Target: pantetheine-phosphate adenylyltransferase, from Bacillaceae (possibly a single domain of it).

Target sequence: MKAIYPGSFDPITNGHIDIINRASEFFNEILVAGLVNSKKQYLFSTEERRQLIEQSFKDNKKVKVDTFEGLLVDYMKEHNYRAIIKGLRTVTD

Starting nanobody (VHH), with residues numbered straight along the chain: QVQLVESGGGLVQPGGSLRLSCAASGFISNILFSYWVRQAPGKGPEWLSHMRRDSNTGKYTDSVKGRFTISRDNAKNTLYLQMNSLKPDDTAVYYCVAFVVGRRARYYWGQGTQVTVSS

Modelled complex:
């Protein structure tokens, strides 16, 4: 089963890293999805944020990284994701 | 493990300058990014500036651009923040932060150093 973890990740934090690594024990794949809002100023560029996420999970083959603009629901339909990792809990479902 | 120790904070008048230092020790070859982060009373952390290990160029948030300069002395394993034209709004605890990779990536934080800008 695949799941998505959306966020701005400006930057990704130790809390994010811990939650995603723990969640990878329950899913076959986790997509860490960086949301891009063109009206928002970020400390880190989209590429820098992507690099931080990629480096955070380089030793976890279940974690994939992408960035997107637009509605999360549309992205999930297009890429066939049905599960969202919510909050700090990895077993709420 | 990486240890980070900040120094150089203190009381300074508006318009003044301070230079913060961050001495790094431990498995420092695994640091990919080094940061300065500040936290004012009652506010969340503000990520001010960073350097990549493989670059001599610093990046800055708009609130400090042109006033603050991040630099690094690789021979001394020390990160610096030169702070000029200080304002009362710059009053905060300033932290050195390192993004360290290994089996699992993690941020390591120093203890922080207090900077107070007041007449």
């Amino acid at each position: 089963m695949k799941a998505i973890y959306p966020g701005s990740f400006d930057p990704i934090t130790n809390g994010h890293i811990d939650i995603i690594n723990r969640a990878s024990e329950f899913f076959n794949e986790i997509l860490v999805a960086g949301l891009v809002n063109s009206k928002k100023q970020y400390l880190f560029s989209t590429e820098e944020r992507r690099q931080l996420i990629e480096q955070s999970f380089k030793d976890n083959k279940k974690v994939k990284v992408d960035t997107f603009e637009g509605l999360l629901v549309d992205y999930m339909k297009e890429h066939n994701y049905r599960a969202i990792i919510k909050g700090l809990r990895t077993v709420t479902d | 493990q990486v240890q980070l120790v900040e120094s150089g904070g203190g009381l300074v008048q508006p318009g003044g300058s301070l230079r913060l230092s961050c001495a790094a020790s431990g498995f420092i070859s695994n640091i990919l990014f080094s940061y300065w982060v500040r936290q004012a009373p009652g506010k969340g952390p503000e990520w001010l500036s960073h350097m990549r290990r493989d670059s001599n160029t610093g990046k800055y948030t708009d609130s400090v651009k042109g006033r603050f300069t991040i630099s690094r002395d690789n021979a001394k394993n020390t990160l610096y923040l030169q702070m000029n034209s200080l304002k009362p709004d710059d009053t905060a605890v300033y932290y050195c932060v390192a993004f360290v990779v290994g089996r699992r990536a993690r941020y390591y934080w120093g203890q922080g150093t207090q900077v107070t800008v007041s007449s």

Everything below, the structures as well as the binding outcomes, was computed and not measured, so any of it could turn out to be wrong.

## Variant 1: A105T

This swap sat in CDR3, the nanobody's third binding loop. The starting design had no pose the model trusted, so there were no reliable contacts to list for Ala105. When A105T was introduced into the starting design, predicted binding improved, and the variant became the reference. Thr105 was now modelled packing against the target's Gln55 and Ser56. A likely reason is size: threonine has more side chain than alanine to lay against those two polar residues.

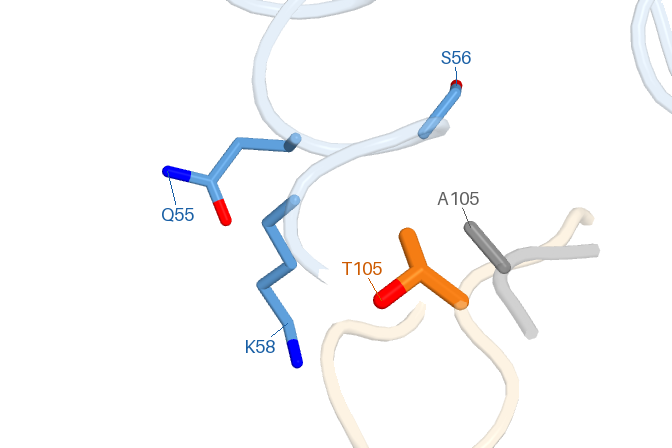
Close-up of A105T with the target's Gln55, Ser56 and Lys58; the old side chain is gray, the new one orange and the target's residues blue. Dashes in these pictures mark polar contacts in a single prediction; the text goes by what most predictions agree on, which may be fewer bonds.

## Variant 2: F33Y and F99L

Two swaps went in together, one in CDR1 and one in CDR3. In the reference, Phe33 packed on the target's Glu48 and Leu52, while Phe99 packed on Leu52 and Gln55. Our model estimated that the pair greatly diminished binding, so the reference stayed put. No trustworthy pose came back, which leaves no new contacts to compare. Leucine is greasy but has no aromatic ring, and that may have hurt at 99. This variant alone can't say which swap did the damage.

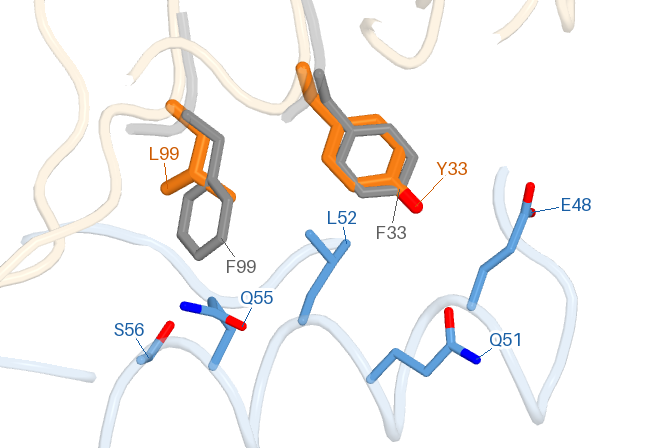
Close-up of F33Y and F99L with the target's Glu48, Gln51, Leu52, Gln55 and Ser56.

## Variant 3: F33K

Here the CDR1 position was changed alone. Phe33 in the reference lay against Glu48 and Leu52 of the target, and lysine might look tempting next to a glutamate. F33K made predicted binding far weaker, and the reference was kept. The model no longer gave a placement it was sure of, so whether Lys33 ever reached Glu48 is unknown. My inference is that a flexible charged chain could not stand in for the aromatic ring, whatever the charge match.

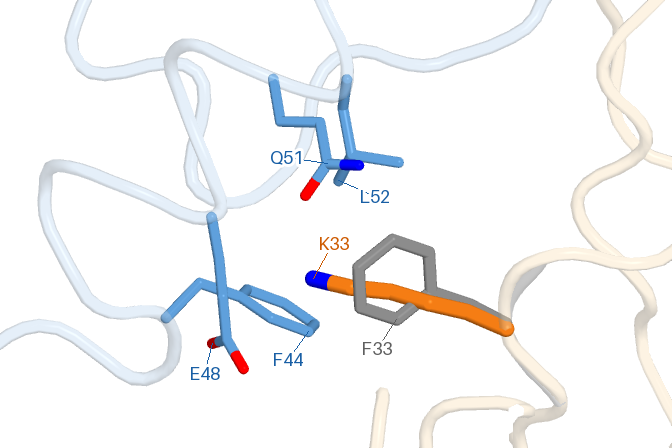
Close-up of F33K, laid onto the earlier design's pose, with the target's Phe44, Glu48, Gln51 and Leu52.

## Variant 4: H50I and K59R

Both swaps were in CDR2. His50 packed on the target's Phe44 and hydrogen-bonded to Glu48, and Lys59 held a salt bridge with that same Glu48. With H50I and K59R, the predicted hold of the binder on the target was about unchanged, so the reference carried on as it was. Ile50 packed on Leu43 and Phe44 but gave up the hydrogen bond. Arg59 kept the salt bridge and added a hydrogen bond to the backbone of Leu43. Arginine carries the same positive charge as lysine, which probably helped keep things level, though the two swaps weren't separated.

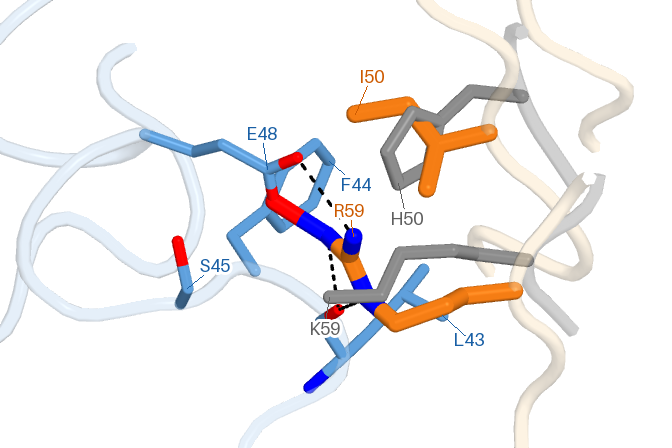
Close-up of H50I and K59R with the target's Leu43, Phe44, Ser45 and Glu48.

## Variant 5: F99I

This one returned to CDR3, where Phe99 of the reference packed on the target's Leu52 and Gln55. When F99I was introduced into the reference, predicted binding declined sharply, and the swap was not carried forward. The contacts of Ile99 can't be described, because the model had no confidence in where the binder sat. Isoleucine is hydrophobic too, so greasiness by itself was apparently not enough; the missing aromatic ring is the likeliest culprit.

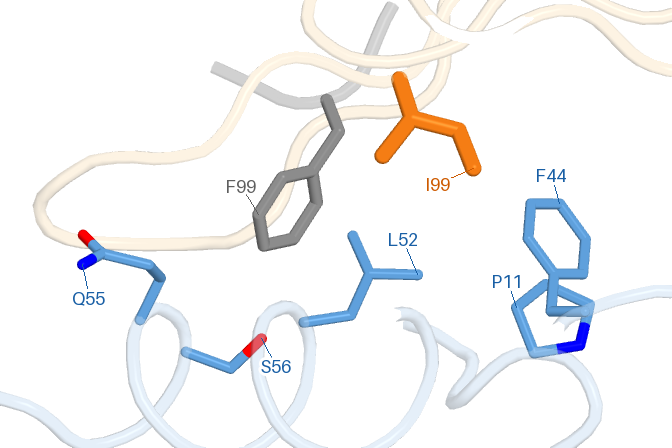
Close-up of F99I with the target's Pro11, Phe44, Leu52, Gln55 and Ser56.

## Variant 6: F33K and R106S

F33K came back, this time with a CDR3 swap. In the reference, Phe33 packed on the target's Glu48 and Leu52, and Arg106 packed on Asn14. Our model estimated that the combination strongly diminished binding, and the reference didn't move. Again there was no dependable pose. F33K had already been predicted to do this much harm on its own, so it may explain the whole result. That means R106S can't be judged from this variant, for better or worse.

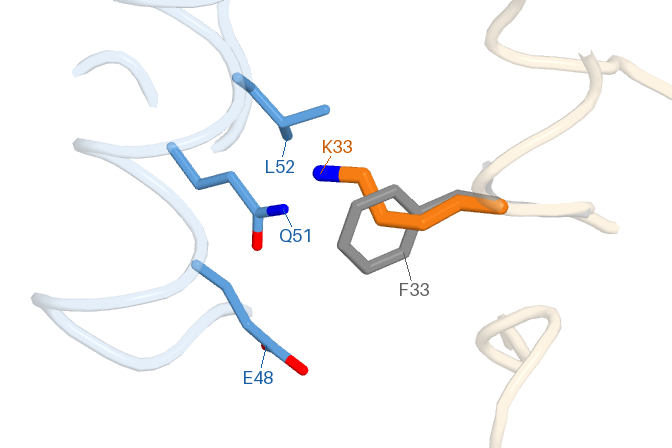
Close-up of F33K, laid onto the earlier design's pose, with the target's Glu48, Gln51 and Leu52.

## Variant 7: F99R

Position 99 in CDR3 was tried with a long, positively charged side chain. Phe99 had been resting on Leu52 and Gln55 of the target. F99R made predicted binding far weaker, so phenylalanine stayed in the reference. The model couldn't settle on a placement, and Arg99 has no contacts worth quoting. Trading a hydrophobic ring for a charge beside Leu52 is a poor match on polarity, which is probably the reason.

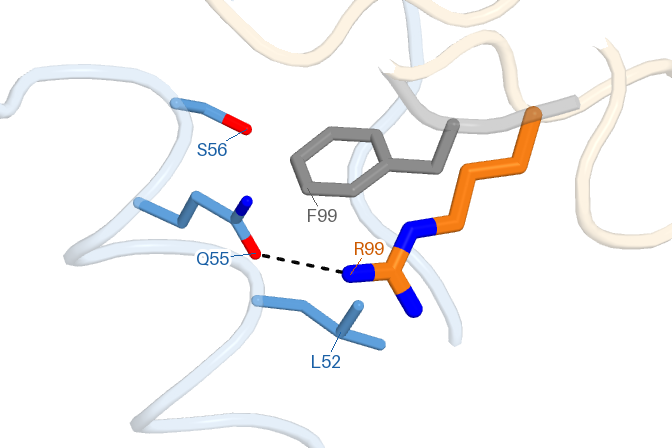
Close-up of F99R with the target's Leu52, Gln55 and Ser56.

## Variant 8: V101H

Two residues further along CDR3, Val101 of the reference packed on the target's Gln55. The swap put a histidine there. With V101H, the binder's predicted hold on the target loosened badly, and the reference was retained. The model offered no reliable pose for the variant, so there is no new contact to point at. Histidine is bigger and more polar than valine, and this spot may not accommodate that. It's a single data point for the position, so I'd treat it as a hint.

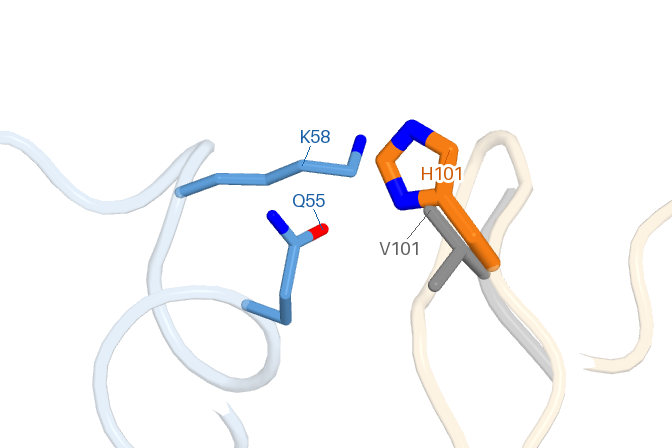
Close-up of V101H, laid onto the earlier design's pose, with the target's Gln55 and Lys58.

## Variant 9: F99L

This swap was part of variant 2 and was now made alone. The old residue, Phe99 in CDR3, packed on the target's Leu52 and Gln55. When F99L was introduced into the reference, binding was predicted to drop a long way, and the reference remained as it was. Leu99, like Ile99, left the model without a pose it trusted. The useful part is the isolation: F99L was enough to account for the failure of variant 2, so that earlier result says little against F33Y. The lack of an aromatic ring again fits.

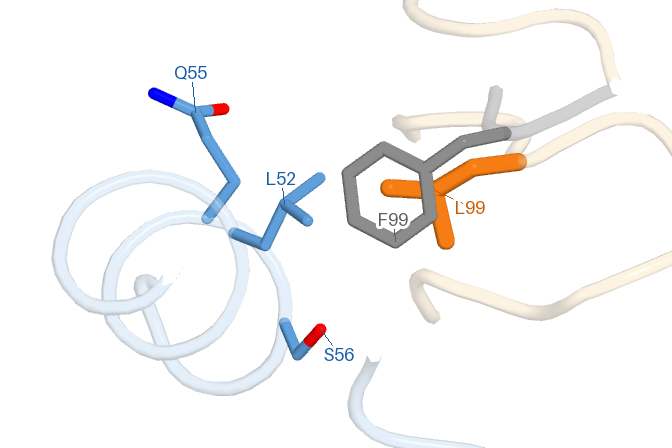
Close-up of F99L with the target's Leu52, Gln55 and Ser56.

## Variant 10: F33W and Y107K

One swap was in CDR1 and the other near the end of CDR3. Phe33 packed on the target's Glu48 and Leu52. Tyr107 did more: it packed on Ile12, Thr13 and Asn14, its side chain hydrogen-bonded to the backbone of Ile12, and its own backbone hydrogen-bonded to Asn14. Our model estimated that the pair cut binding heavily, so neither swap was kept. No confident placement emerged. Tryptophan may be too large at 33, or lysine a poor replacement at 107, but the two can't be told apart here.

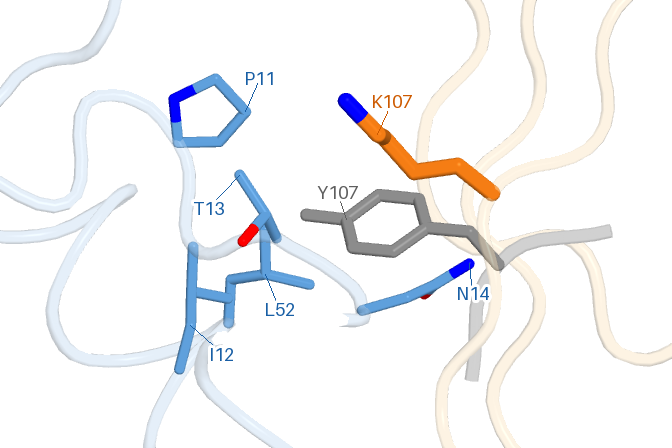
Close-up of Y107K with the target's Pro11, Ile12, Thr13, Asn14 and Leu52.

## Variant 11: F33H

Back to CDR1 for a single swap. Phe33 of the reference packed on Glu48 and Leu52 of the target. F33H made predicted binding no different, near enough, and the reference stayed the same. His33 only grazed Leu52. Elsewhere, the binder's Leu32 picked up packing on Gln55, while Thr105 lost its own packing there. Histidine is smaller than phenylalanine but still aromatic, which may be why it was tolerated where lysine was not.

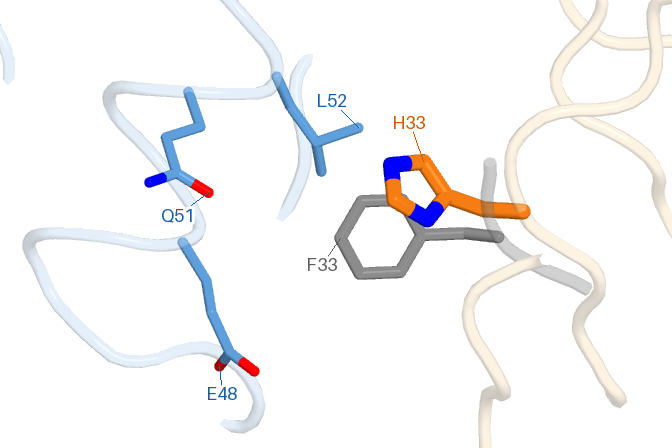
Close-up of F33H with the target's Glu48, Gln51 and Leu52.

## Variant 12: F99K

Lysine went in at CDR3 position 99, replacing the phenylalanine that packed on the target's Leu52 and Gln55. With F99K, the predicted grip of the binder on the target loosened severely, and Phe99 was kept in the reference. As with the other swaps tried here, the model lost confidence in the pose. Lysine is charged and has no ring, so it probably shares the shortcoming of arginine next to Leu52.

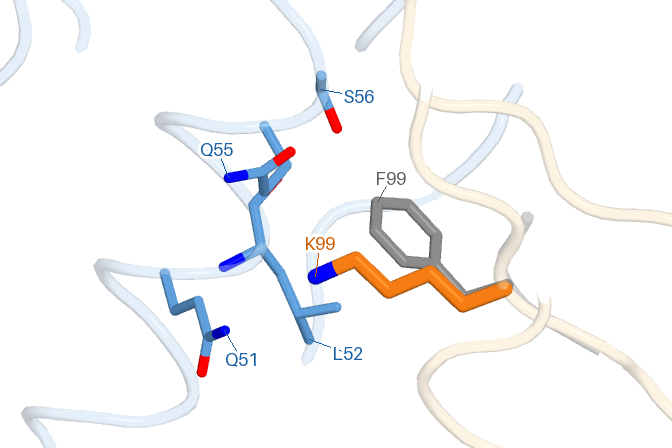
Close-up of F99K, laid onto the earlier design's pose, with the target's Gln51, Leu52, Gln55 and Ser56.

## Variant 13: L32Y and Y107I

Leu32, in CDR1, had only glancing contact with the target's Gln51 and Gln55. Tyr107, in CDR3, packed on Ile12, Thr13 and Asn14, with a side-chain hydrogen bond to the backbone of Ile12 and a backbone hydrogen bond to Asn14. When L32Y and Y107I were introduced into the reference, predicted binding declined, and neither was carried forward. The pose was not reliable enough to read. Isoleucine can't make a side-chain hydrogen bond, which may have mattered, but L32Y could equally be to blame.

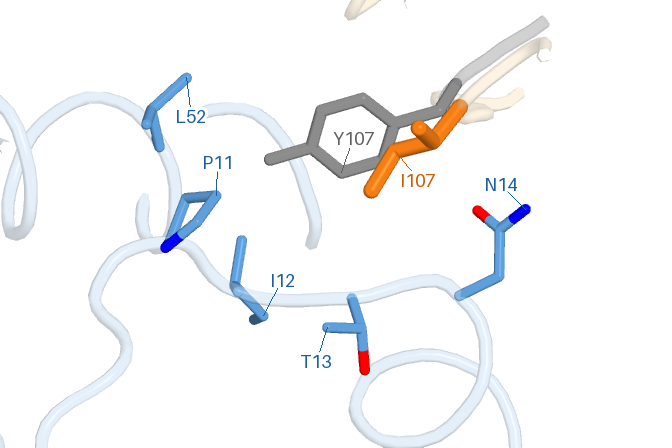
Close-up of Y107I with the target's Pro11, Ile12, Thr13, Asn14 and Leu52.

## Variant 14: F33Y and K59Y

F33Y reappeared, now alongside a CDR2 swap. Phe33 packed on the target's Glu48 and Leu52, and Lys59 formed a salt bridge with Glu48. Our model estimated that the two together boosted binding, so this variant became the new reference, carrying Tyr33 and Tyr59. Tyr33 still packed on Leu52 and gained a hydrogen bond to Gln51, while Tyr59 merely brushed Glu48. Tyrosine keeps the aromatic ring and adds a polar hydroxyl, which suits a site with Leu52 beside Gln51. That's an inference, since neither swap was tested alone on this background.

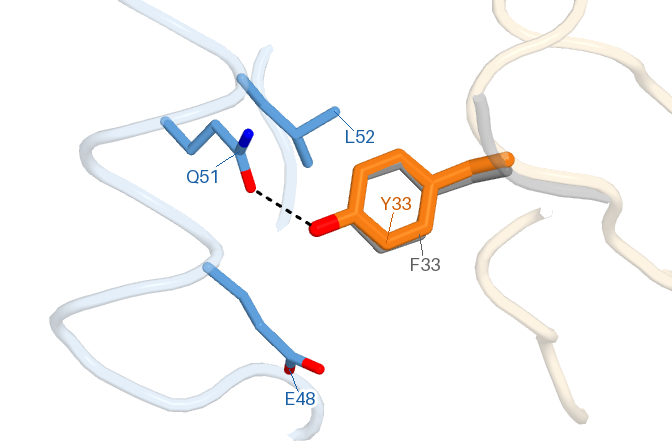
Close-up of F33Y with the target's Glu48, Gln51 and Leu52.

## Variant 15: R52H

In CDR2, Arg52 of the new reference hydrogen-bonded to the target's Gln51. The swap replaced it with histidine. R52H made predicted binding essentially no different, and the reference kept its arginine. His52 made only light contact with Gln51 and lost the hydrogen bond. The simplest reading is that this particular bond wasn't contributing much to the prediction.

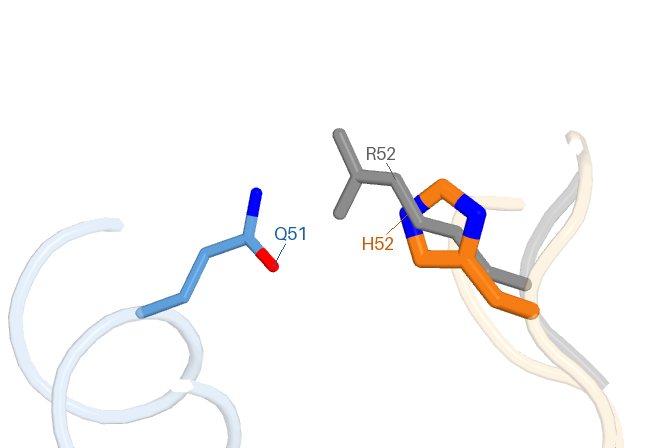
Close-up of R52H with the target's Gln51.

## Variant 16: Y107F

This swap removed just the hydroxyl from Tyr107 in CDR3. The tyrosine packed on the target's Ile12, Thr13 and Asn14, its side chain hydrogen-bonded to the backbone of Ile12, and its backbone hydrogen-bonded to Asn14. With Y107F, the predicted hold of the binder on the target was about unchanged, so the reference stood. Phe107 still packed on Ile12 and Asn14 and kept the backbone bond to Asn14, but the bond to Ile12 was gone. The remaining hydrophobic contact may have covered for it.

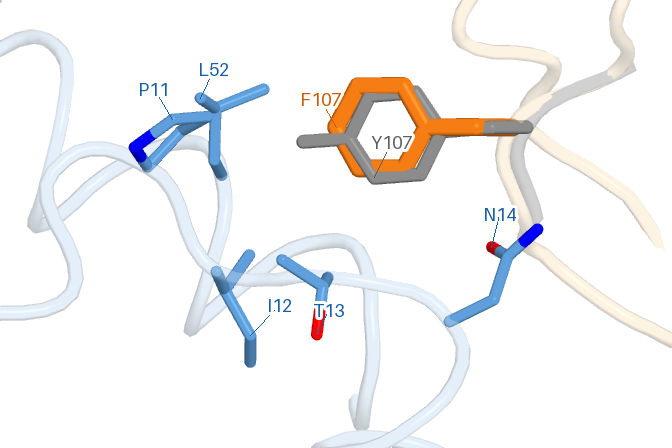
Close-up of Y107F with the target's Pro11, Ile12, Thr13, Asn14 and Leu52.

## Variant 17: R103H and T105E

Both swaps were in CDR3. Arg103 had slight contact with the target's Asp59, and Thr105 packed on Gln55 and Ser56. When R103H and T105E were introduced into the reference, predicted binding fell dramatically, and the reference was left alone. There was no pose to trust. One plausible reason is charge: the pair weakened a positive charge and added a negative one in a loop that sits near Asp59. Which swap mattered more can't be told.

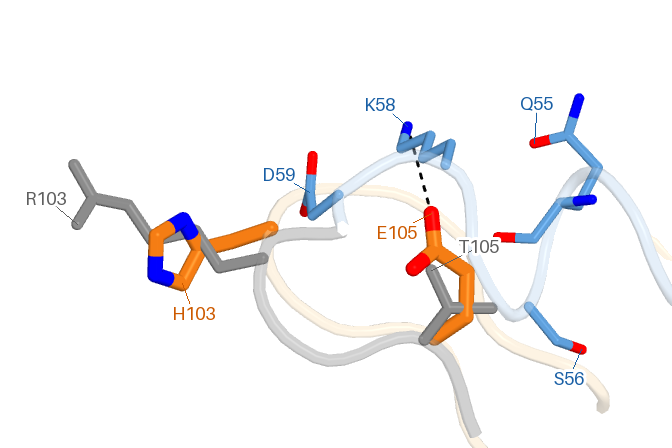
Close-up of R103H and T105E with the target's Gln55, Ser56, Lys58 and Asp59.

## Variant 18: Y107N

Tyr107 in CDR3 was swapped for a small polar residue. The tyrosine packed on the target's Ile12, Thr13 and Asn14, with its side chain bonded to the backbone of Ile12 and its backbone bonded to Asn14. Our model estimated that Y107N boosted binding by a wide margin, and it became the reference. Asn107 gave up the packing but kept both hydrogen bonds. Around it, the binder's Tyr33 gained packing on Phe44, Tyr35 on Pro11 and Trp47 on Thr13, while Arg52 lost its bond to Gln51. Perhaps the smaller side chain let its neighbors settle closer.

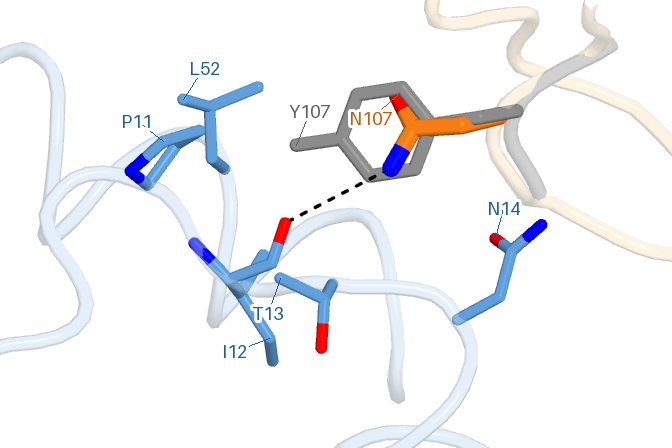
Close-up of Y107N with the target's Pro11, Ile12, Thr13, Asn14 and Leu52.

## The overall best

The best design overall was this last reference, with A105T, F33Y, K59Y and Y107N. It was predicted to bind far better than the start, in a pose the model was confident about.

Best design: QVQLVESGGGLVQPGGSLRLSCAASGFISNILYSYWVRQAPGKGPEWLSHMRRDSNTGYYTDSVKGRFTISRDNAKNTLYLQMNSLKPDDTAVYYCVAFVVGRRTRNYWGQGTQVTVSS

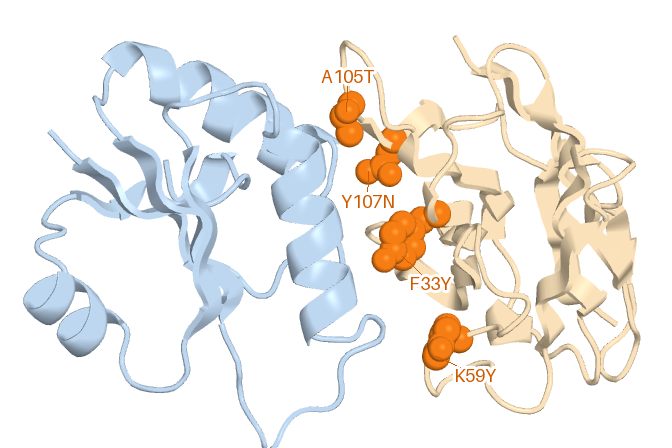
The whole final complex, with the target pale blue, the binder pale orange and the side chains that differ from the start shown as orange spheres.

## What this target seems to want

The predictions favor keeping Phe99 above all. It packs on the target's Leu52 and Gln55, and leucine, isoleucine, arginine and lysine each failed there alone. Use an aromatic residue, and avoid charges and ringless hydrophobics.

Position 33 also favors a ring. Tyrosine looks best, with packing around Phe44, Glu48, Gln51 and Leu52 plus a hydrogen bond to Gln51, though its gain came alongside K59Y. Histidine was tolerated, lysine was not, and tryptophan was only tried with another swap.

At 107, small and polar is favored: asparagine bonds to the backbone of Ile12 without needing bulk. Phenylalanine was merely neutral. Lysine and isoleucine appeared only in losing pairs, so the doubt about them stands.

At 105, threonine suits the polar patch of Gln55 and Ser56. Glutamate is a risk, though it was tested only together with R103H. Keep Val101 small and hydrophobic, on the evidence of one swap.

CDR2 is more forgiving. His50 and Arg52 both contact the target's Glu48 in the best design, Arg52 through a salt bridge, yet H50I (paired with K59R) and R52H each made little difference on earlier references. Position 59 took arginine or tyrosine in place of lysine without a predicted loss, in pairs both times. Arg106 is worth keeping for its modelled salt bridge with Asp18, but no variant tested it cleanly.